# Mutating a minibinder against a putative restriction endonuclease domain-containing protein

The target is a putative restriction endonuclease domain-containing protein from Actinomycetes.

Target sequence: MTANAGRDHLVSLDEWDAMPEDKNLELVDGVLHLVSAALPPHRKAQNRLAHWFDEQLPDGLTAYADVDVVLDASSRPTVRKPDVVVVSVEAARRAPKRFAAADVLLAVEIVSPGSERVDRVTKPTQYAKAGIAHYWLVELDEPVSLTTFELVDGVYKLAEDGTGEVKLSKPAPLVIDLDRLTALR

Starting binder sequence: SEKEQLEEELREKEESLAQEEAFQEEFKEEHKKTGSEHLKKKYKMFIKFAKNGIEDLREEIAELRRKLAAL

Backbone model:
Amino acid sequence: MTANAGRDHLVSLDEWDAMPEDKNLELVDGVLHLVSAALPPHRKAQNRLAHWFDEQLPDGLTAYADVDVVLDASSRPTVRKPDVVVVSVEAARRAPKRFAAADVLLAVEIVSPGSERVDRVTKPTQYAKAGIAHYWLVELDEPVSLTTFELVDGVYKLAEDGTGEVKLSKPAPLVIDLDRLTALR
Amino acid sequence: SEKEQLEEELREKEESLAQEEAFQEEFKEEHKKTGSEHLKKKYKMFIKFAKNGIEDLREEIAELRRKLAAL
Repeated sequence: MTANAGRDHLVSLDEWDAMPEDKNLELVDGVLHLVSAALPPHRKAQNRLAHWFDEQLPDGLTAYADVDVVLDASSRPTVRKPDVVVVSVEAARRAPKRFAAADVLLAVEIVSPGSERVDRVTKPTQYAKAGIAHYWLVELDEPVSLTTFELVDGVYKLAEDGTGEVKLSKPAPLVIDLDRLTALR
Repeated sequence: SEKEQLEEELREKEESLAQEEAFQEEFKEEHKKTGSEHLKKKYKMFIKFAKNGIEDLREEIAELRRKLAAL
């Protein structure tokens, strides 16, 4: 593929919005990418986190798995699908096809062991550039761990790093039992 | 125009590079501060992955600059 052919295959945000909403796709710098299917432990952790957020978040906030978030609305747009997001209930009530980054309070990525860790570092820098206030990185290698980041002056600063039961005050009061994250029951 | 599109892409990549450099620096600082063997190993891994991302971005930026110079 040549550089000119790459330019001919760029997807605008308007074209993205016209596509079927149920595709497993992301848009990175104007180029479509298939989202790899997550393995069962990843899916379990994702479902468990979303459930715990539903139980513990204050009334004005809600959580979703696998929704689209626009990080860059320029002529070469980026739309990512974080494993879990926390958004305002007000934004969610509009039932949008995709959320604006300004509506996202927290993005969560769940990392599996493997060669994709570079992409996971790249994603959080994209989230920081988009102004998302809180970022969580969950690693499923035993012991299951959580690293949290808070946006300060345009840069993510490490806030918490823990295993086992982690009690957090930001972005909201949350108790996360990492040892139970992939539990089958 | 092609020139304007390449200039926009270059600016976006330079901003992304700055963000990844800042992210890497955060882990370098945390690596210095911790006495924990577990955390030192973890932060060293993230520093290494950020380095790879930075190298990729630098190569992309160099290519964009070459394209702009050819116009």

All structures and binding outcomes here are computational estimates, and none has been measured.

## 1. E9D/L39Y

The predicted effect of E9D/L39Y on binding is a reduction from the starting design, our first baseline. Binder E9 forms a salt bridge with target R76, and binder L39 rests against target D161. The variant cannot be placed reliably on the target, so its contacts are unknown. Aspartate may be too short for the bridge, or tyrosine too bulky beside D161.

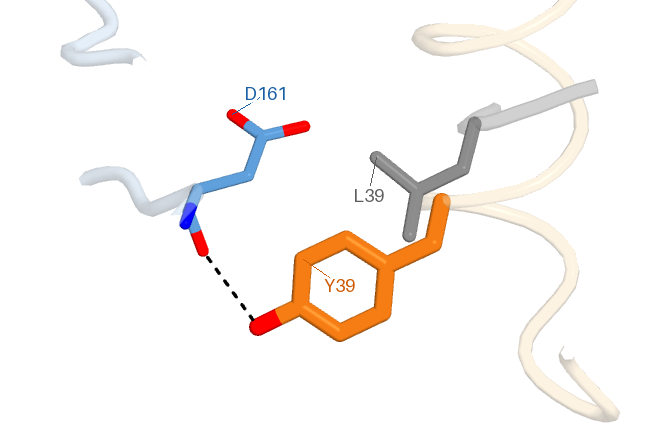
L39Y beside target D161, with the old side chain in gray, the new one in orange and the target in blue. Dashes in these pictures mark polar contacts in a single prediction; some don't hold up in repeat predictions, and the text doesn't count them.

## 2. E12Y/K42Y

If E12Y/K42Y were made, binding would be expected to suffer. Binder E12 sits near the similarly charged target D72 but makes a backbone hydrogen bond with target K129. Binder K42 hydrogen-bonds to target T147 and pairs with target D161. The new arrangement is uncertain, but losing the lysine's charge may outweigh any relief from repulsion.

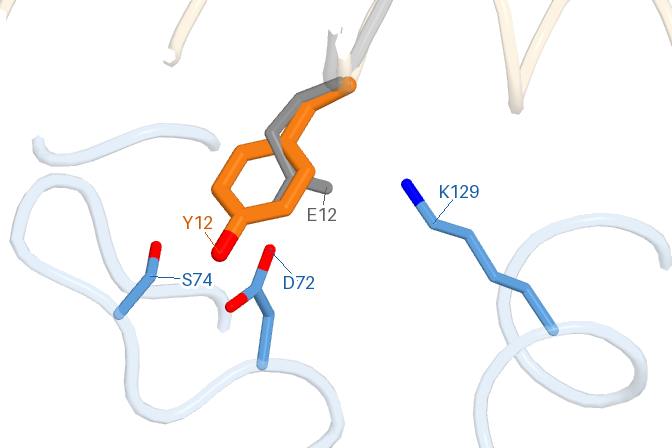
E12Y laid onto the baseline pose, with target D72, S74 and K129.

## 3. E15T

With E15T in place, the binder is predicted to hold the target more loosely. Binder E15 lies along target K129 and forms a salt bridge with it. No dependable pose emerges for the variant, but short, neutral threonine probably lacks both the reach and the charge this lysine calls for.

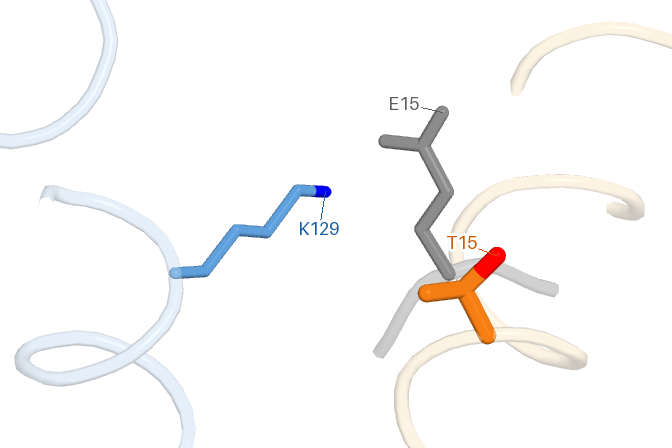
E15T beside target K129.

## 4. G53S

The computed effect of G53S on binding is a large improvement, and the variant becomes the baseline. Binder G53, in the second helix, has no consistent target contact, whereas serine rests against target R117. Serine may fill a small gap, and replacing flexible glycine may also steady the helix. The gain comes even though binder E8 and E12 lose their hydrogen bonds to target S75 and K129, respectively.

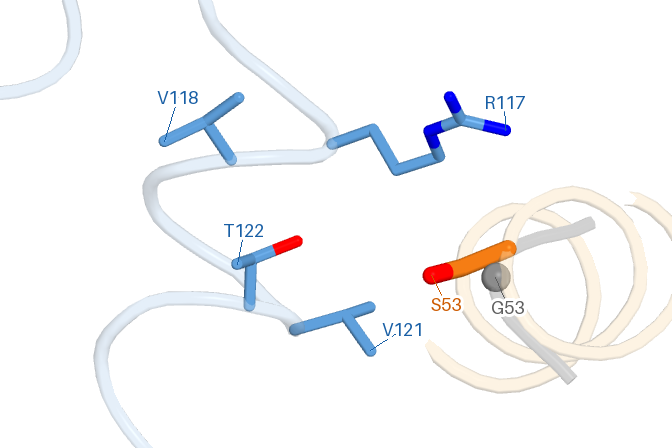
G53S with target R117, V118, V121 and T122.

## 5. Q19Y/E20Y

Making Q19Y/E20Y would be expected to weaken binding severely. In the binder's first helix, Q19 lies against target T125 and K129, and E20 against target V121 and T125. The variant's placement is unresolved. Adjacent aromatic rings may crowd this target helix, though neither mutation can be blamed alone.

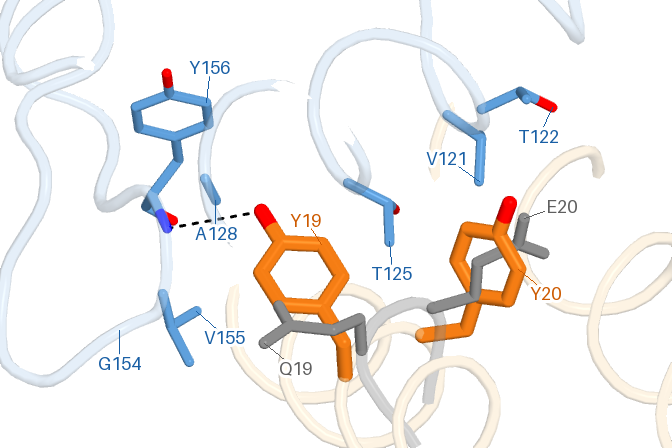
Q19Y/E20Y with target residues including V121, T125, A128 and Y156.

## 6. S16Q/F46W

Once S16Q/F46W is introduced, the modelled binder holds the target more tightly, and both mutations carry forward. Binder S16 has no steady partner, but the longer glutamine reaches target T125 with a hydrogen bond. In the second helix, tryptophan keeps phenylalanine's contacts with target R120 and L137 and extends to T147 and F149. The new bond, the broader packing or both could account for the gain.

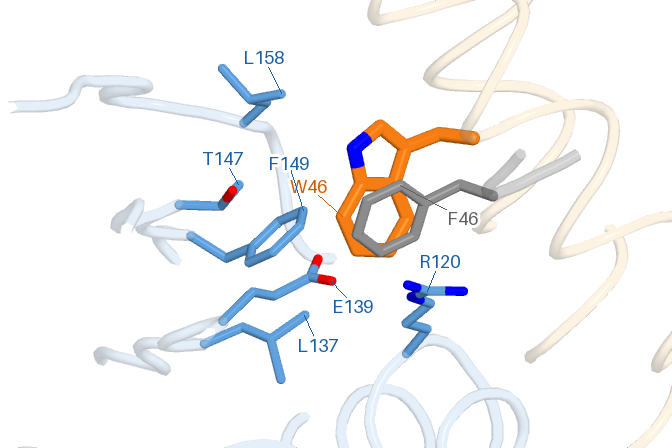
F46W with target residues including R120, L137, T147 and F149.

## 7. Q16E/E20F

The predicted effect of Q16E/E20F is a large reduction in binding. Binder Q16 hydrogen-bonds to target T125, and binder E20 touches target V121 and T125. With no trustworthy pose for the variant, we can only infer a cause: glutamate cannot donate a hydrogen bond as glutamine can, and a rigid ring may fit poorly at position 20.

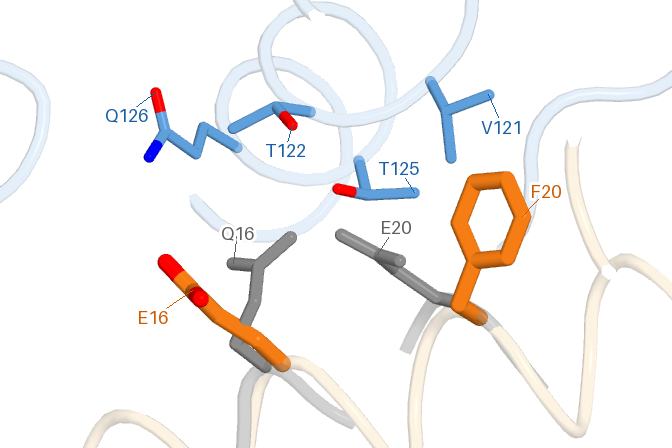
Q16E/E20F laid onto the baseline pose, with target V121, T122, T125 and Q126.

## 8. K42L/F49I

If K42L/F49I were made, predicted binding would fall sharply. Binder K42 forms a salt bridge with target D161, and binder F49 leans on target R120. The variant's contacts cannot be assigned, but leucine has no charge to offer the aspartate, and isoleucine lacks the flat aromatic face that often suits arginine.

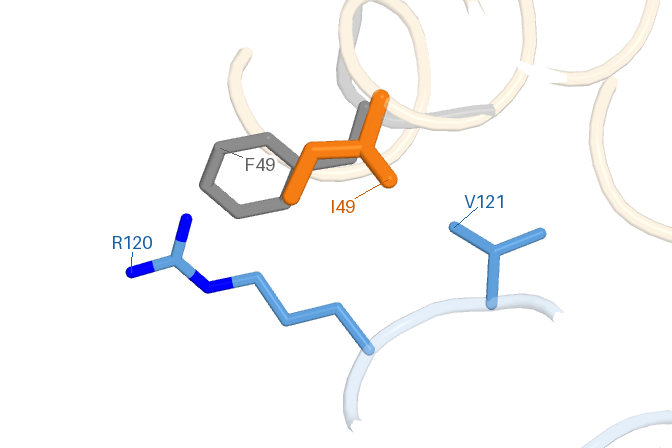
F49I laid onto the baseline pose, with target R120 and V121.

## 9. Q5Y/S53Q

With Q5Y/S53Q, the binder is computed to bind more loosely. Binder Q5 only grazes target L10 and R76, while tyrosine settles against R76. At binder position 53, glutamine keeps the contact with target V121 and trades packing against R117 for a hydrogen bond. These look like useful contacts, but the binder shifts: its Q16 loses the hydrogen bond to target T125, and its K13 approaches the positive target R117. Those costs may outweigh the local gains.

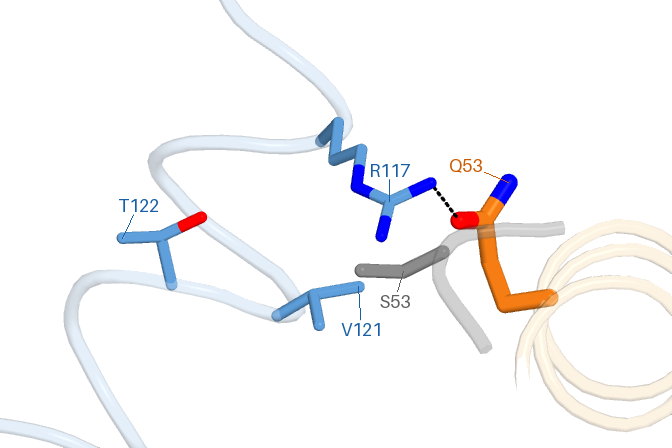
S53Q with target R117, V121 and T122.

## 10. D56H

The modelled effect of D56H is a large loss of binding. Binder D56 forms a salt bridge with target R117, whereas histidine, mostly neutral, finds no lasting contact. Contacts also change elsewhere, with binder F27 leaving target L158, for example, but the missing charge pair is the simplest explanation.

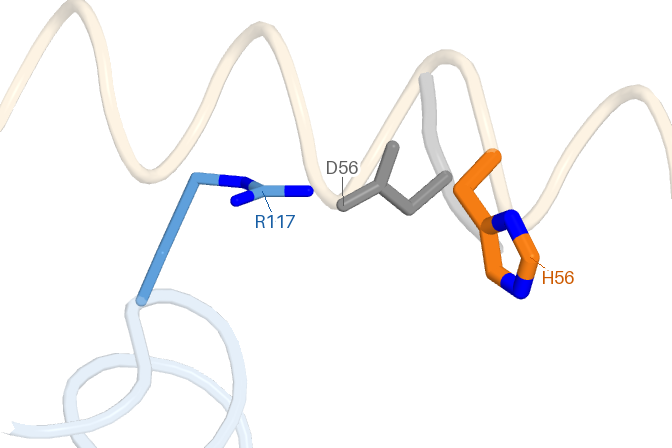
D56H beside target R117.

## 11. E26Y/W46F

Making E26Y/W46F would be expected to improve binding greatly, so this variant becomes the baseline. At binder position 26, tyrosine gives up the salt bridge to target K157 but still lies against it, and adds a hydrogen bond to the backbone of target L158. Position 46 returns to phenylalanine, keeping target R120, L137 and F149 while releasing T147.

Binder K42 now hydrogen-bonds to that threonine, and binder M45 and F49 gain packing against target R120 and E116, respectively, although binder F23 and F27 lose some. The smaller ring may let the second helix settle better, but the contributions of the two mutations cannot be separated.

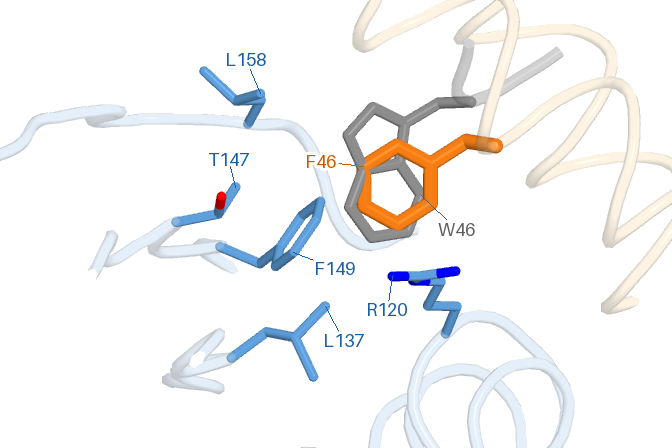
W46F with target R120, L137, T147, F149 and L158.

## 12. F46T

Once F46T is introduced, predicted binding is looser. Binder F46 fits against target R120, L137 and F149, while threonine merely brushes target R120 and V121. A small polar side chain probably leaves this largely hydrophobic patch underfilled, and a new salt bridge from binder K42 to target E139 does not appear to compensate.

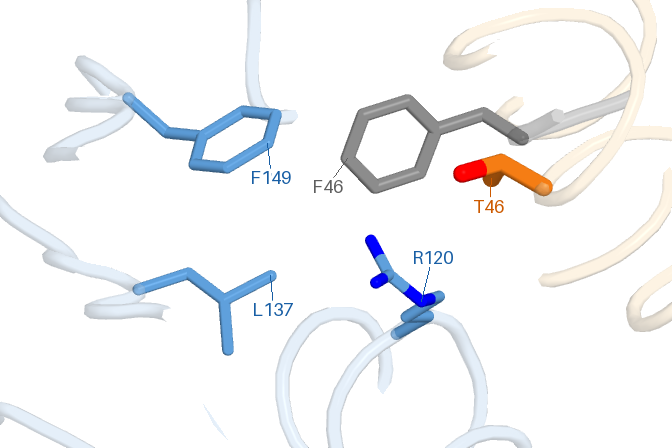
F46T with target R120, L137 and F149.

## 13. E8D

The computed effect of E8D on binding is roughly neutral, and the baseline stays. Binder E8 rests on R76 in a target loop, while the shorter aspartate only skims target S75 and R76. This packing seems to matter little, at least when the negative charge is kept.

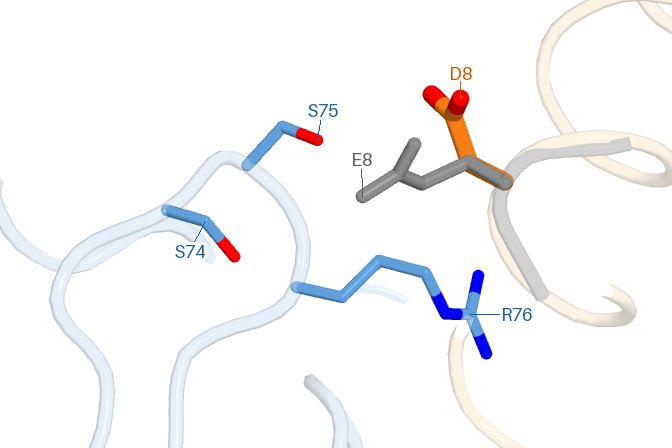
E8D with target S74, S75 and R76.

## 14. E15Y

If E15Y were made, binding would be expected to weaken. Tyrosine still lies against target K129, but the salt bridge from binder E15 is gone. Together with E15T, this suggests that the position needs negative charge and that packing alone is insufficient.

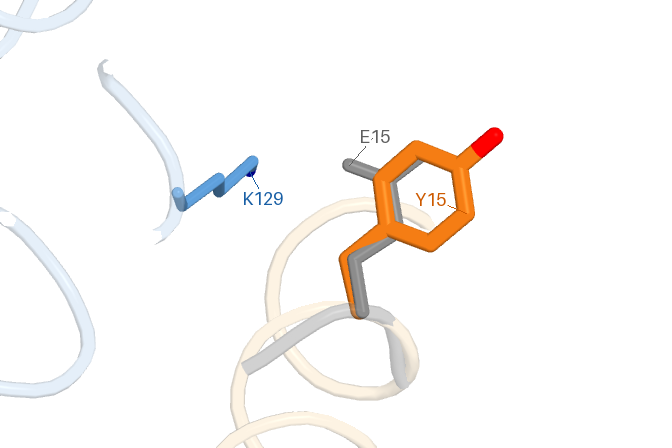
E15Y beside target K129.

## 15. Q16N/S53Q

With Q16N/S53Q in place, the binder is predicted to bind far more loosely. The shorter asparagine at position 16 hydrogen-bonds to target K129 instead of T125. Glutamine at 53 loses serine's packing against target R117 and scarcely reaches target T122. New polar contacts form elsewhere, but binder Q19 and E20 lose packing against target K129 and V121, respectively. Both variants containing S53Q fare worse, which hints that a small residue suits this site, though neither isolates the mutation.

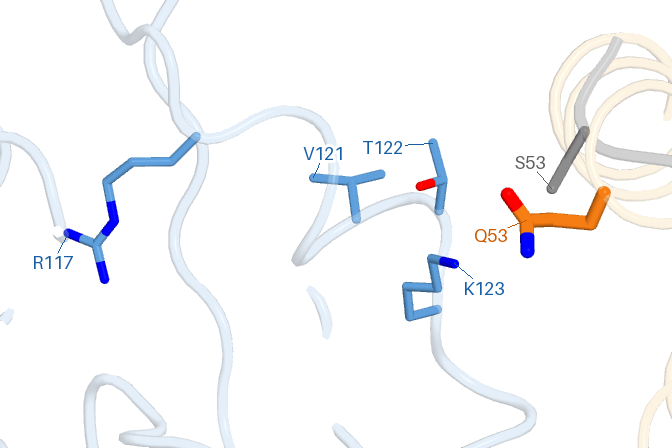
S53Q with target R117, V121, T122 and K123.

## The best design and what the target favors

Variant 11 is the best overall, with far better predicted binding than the start. Its net mutations are S16Q/E26Y/G53S, since F46W has been reversed.

Final binder sequence: SEKEQLEEELREKEEQLAQEEAFQEYFKEEHKKTGSEHLKKKYKMFIKFAKNSIEDLREEIAELRRKLAAL

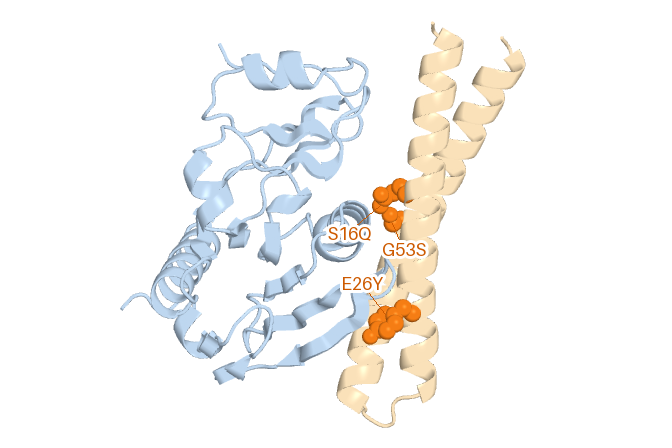
The final complex, with the target in pale blue, the binder in pale orange and side chains that differ from the start as orange spheres.

The predictions favor an aromatic center on the binder. F23, F27 and F46 gather around target F149, with F46 also covering target L137 and R120. Binder F49 lies against target E116, R117 and R120, while binder Y26 meets target K157 and the L158 backbone.

Around that center, they favor complementary charges, most clearly binder E15 against target K129 and binder D56 against target R117. Binder E9 and K42 pair with target R76 and D161, respectively, though their importance rests on double mutations. Length also seems to count: serine at binder position 53 fits against target R117, and glutamine at 16 reaches target T125.

The predictions argue against removing those charges, putting a small polar residue at 46 or leaving glycine at 53. More tentatively, they disfavor aromatic rings at 19 and 20 and glutamine at 53. Position 8 tolerates a shorter acid.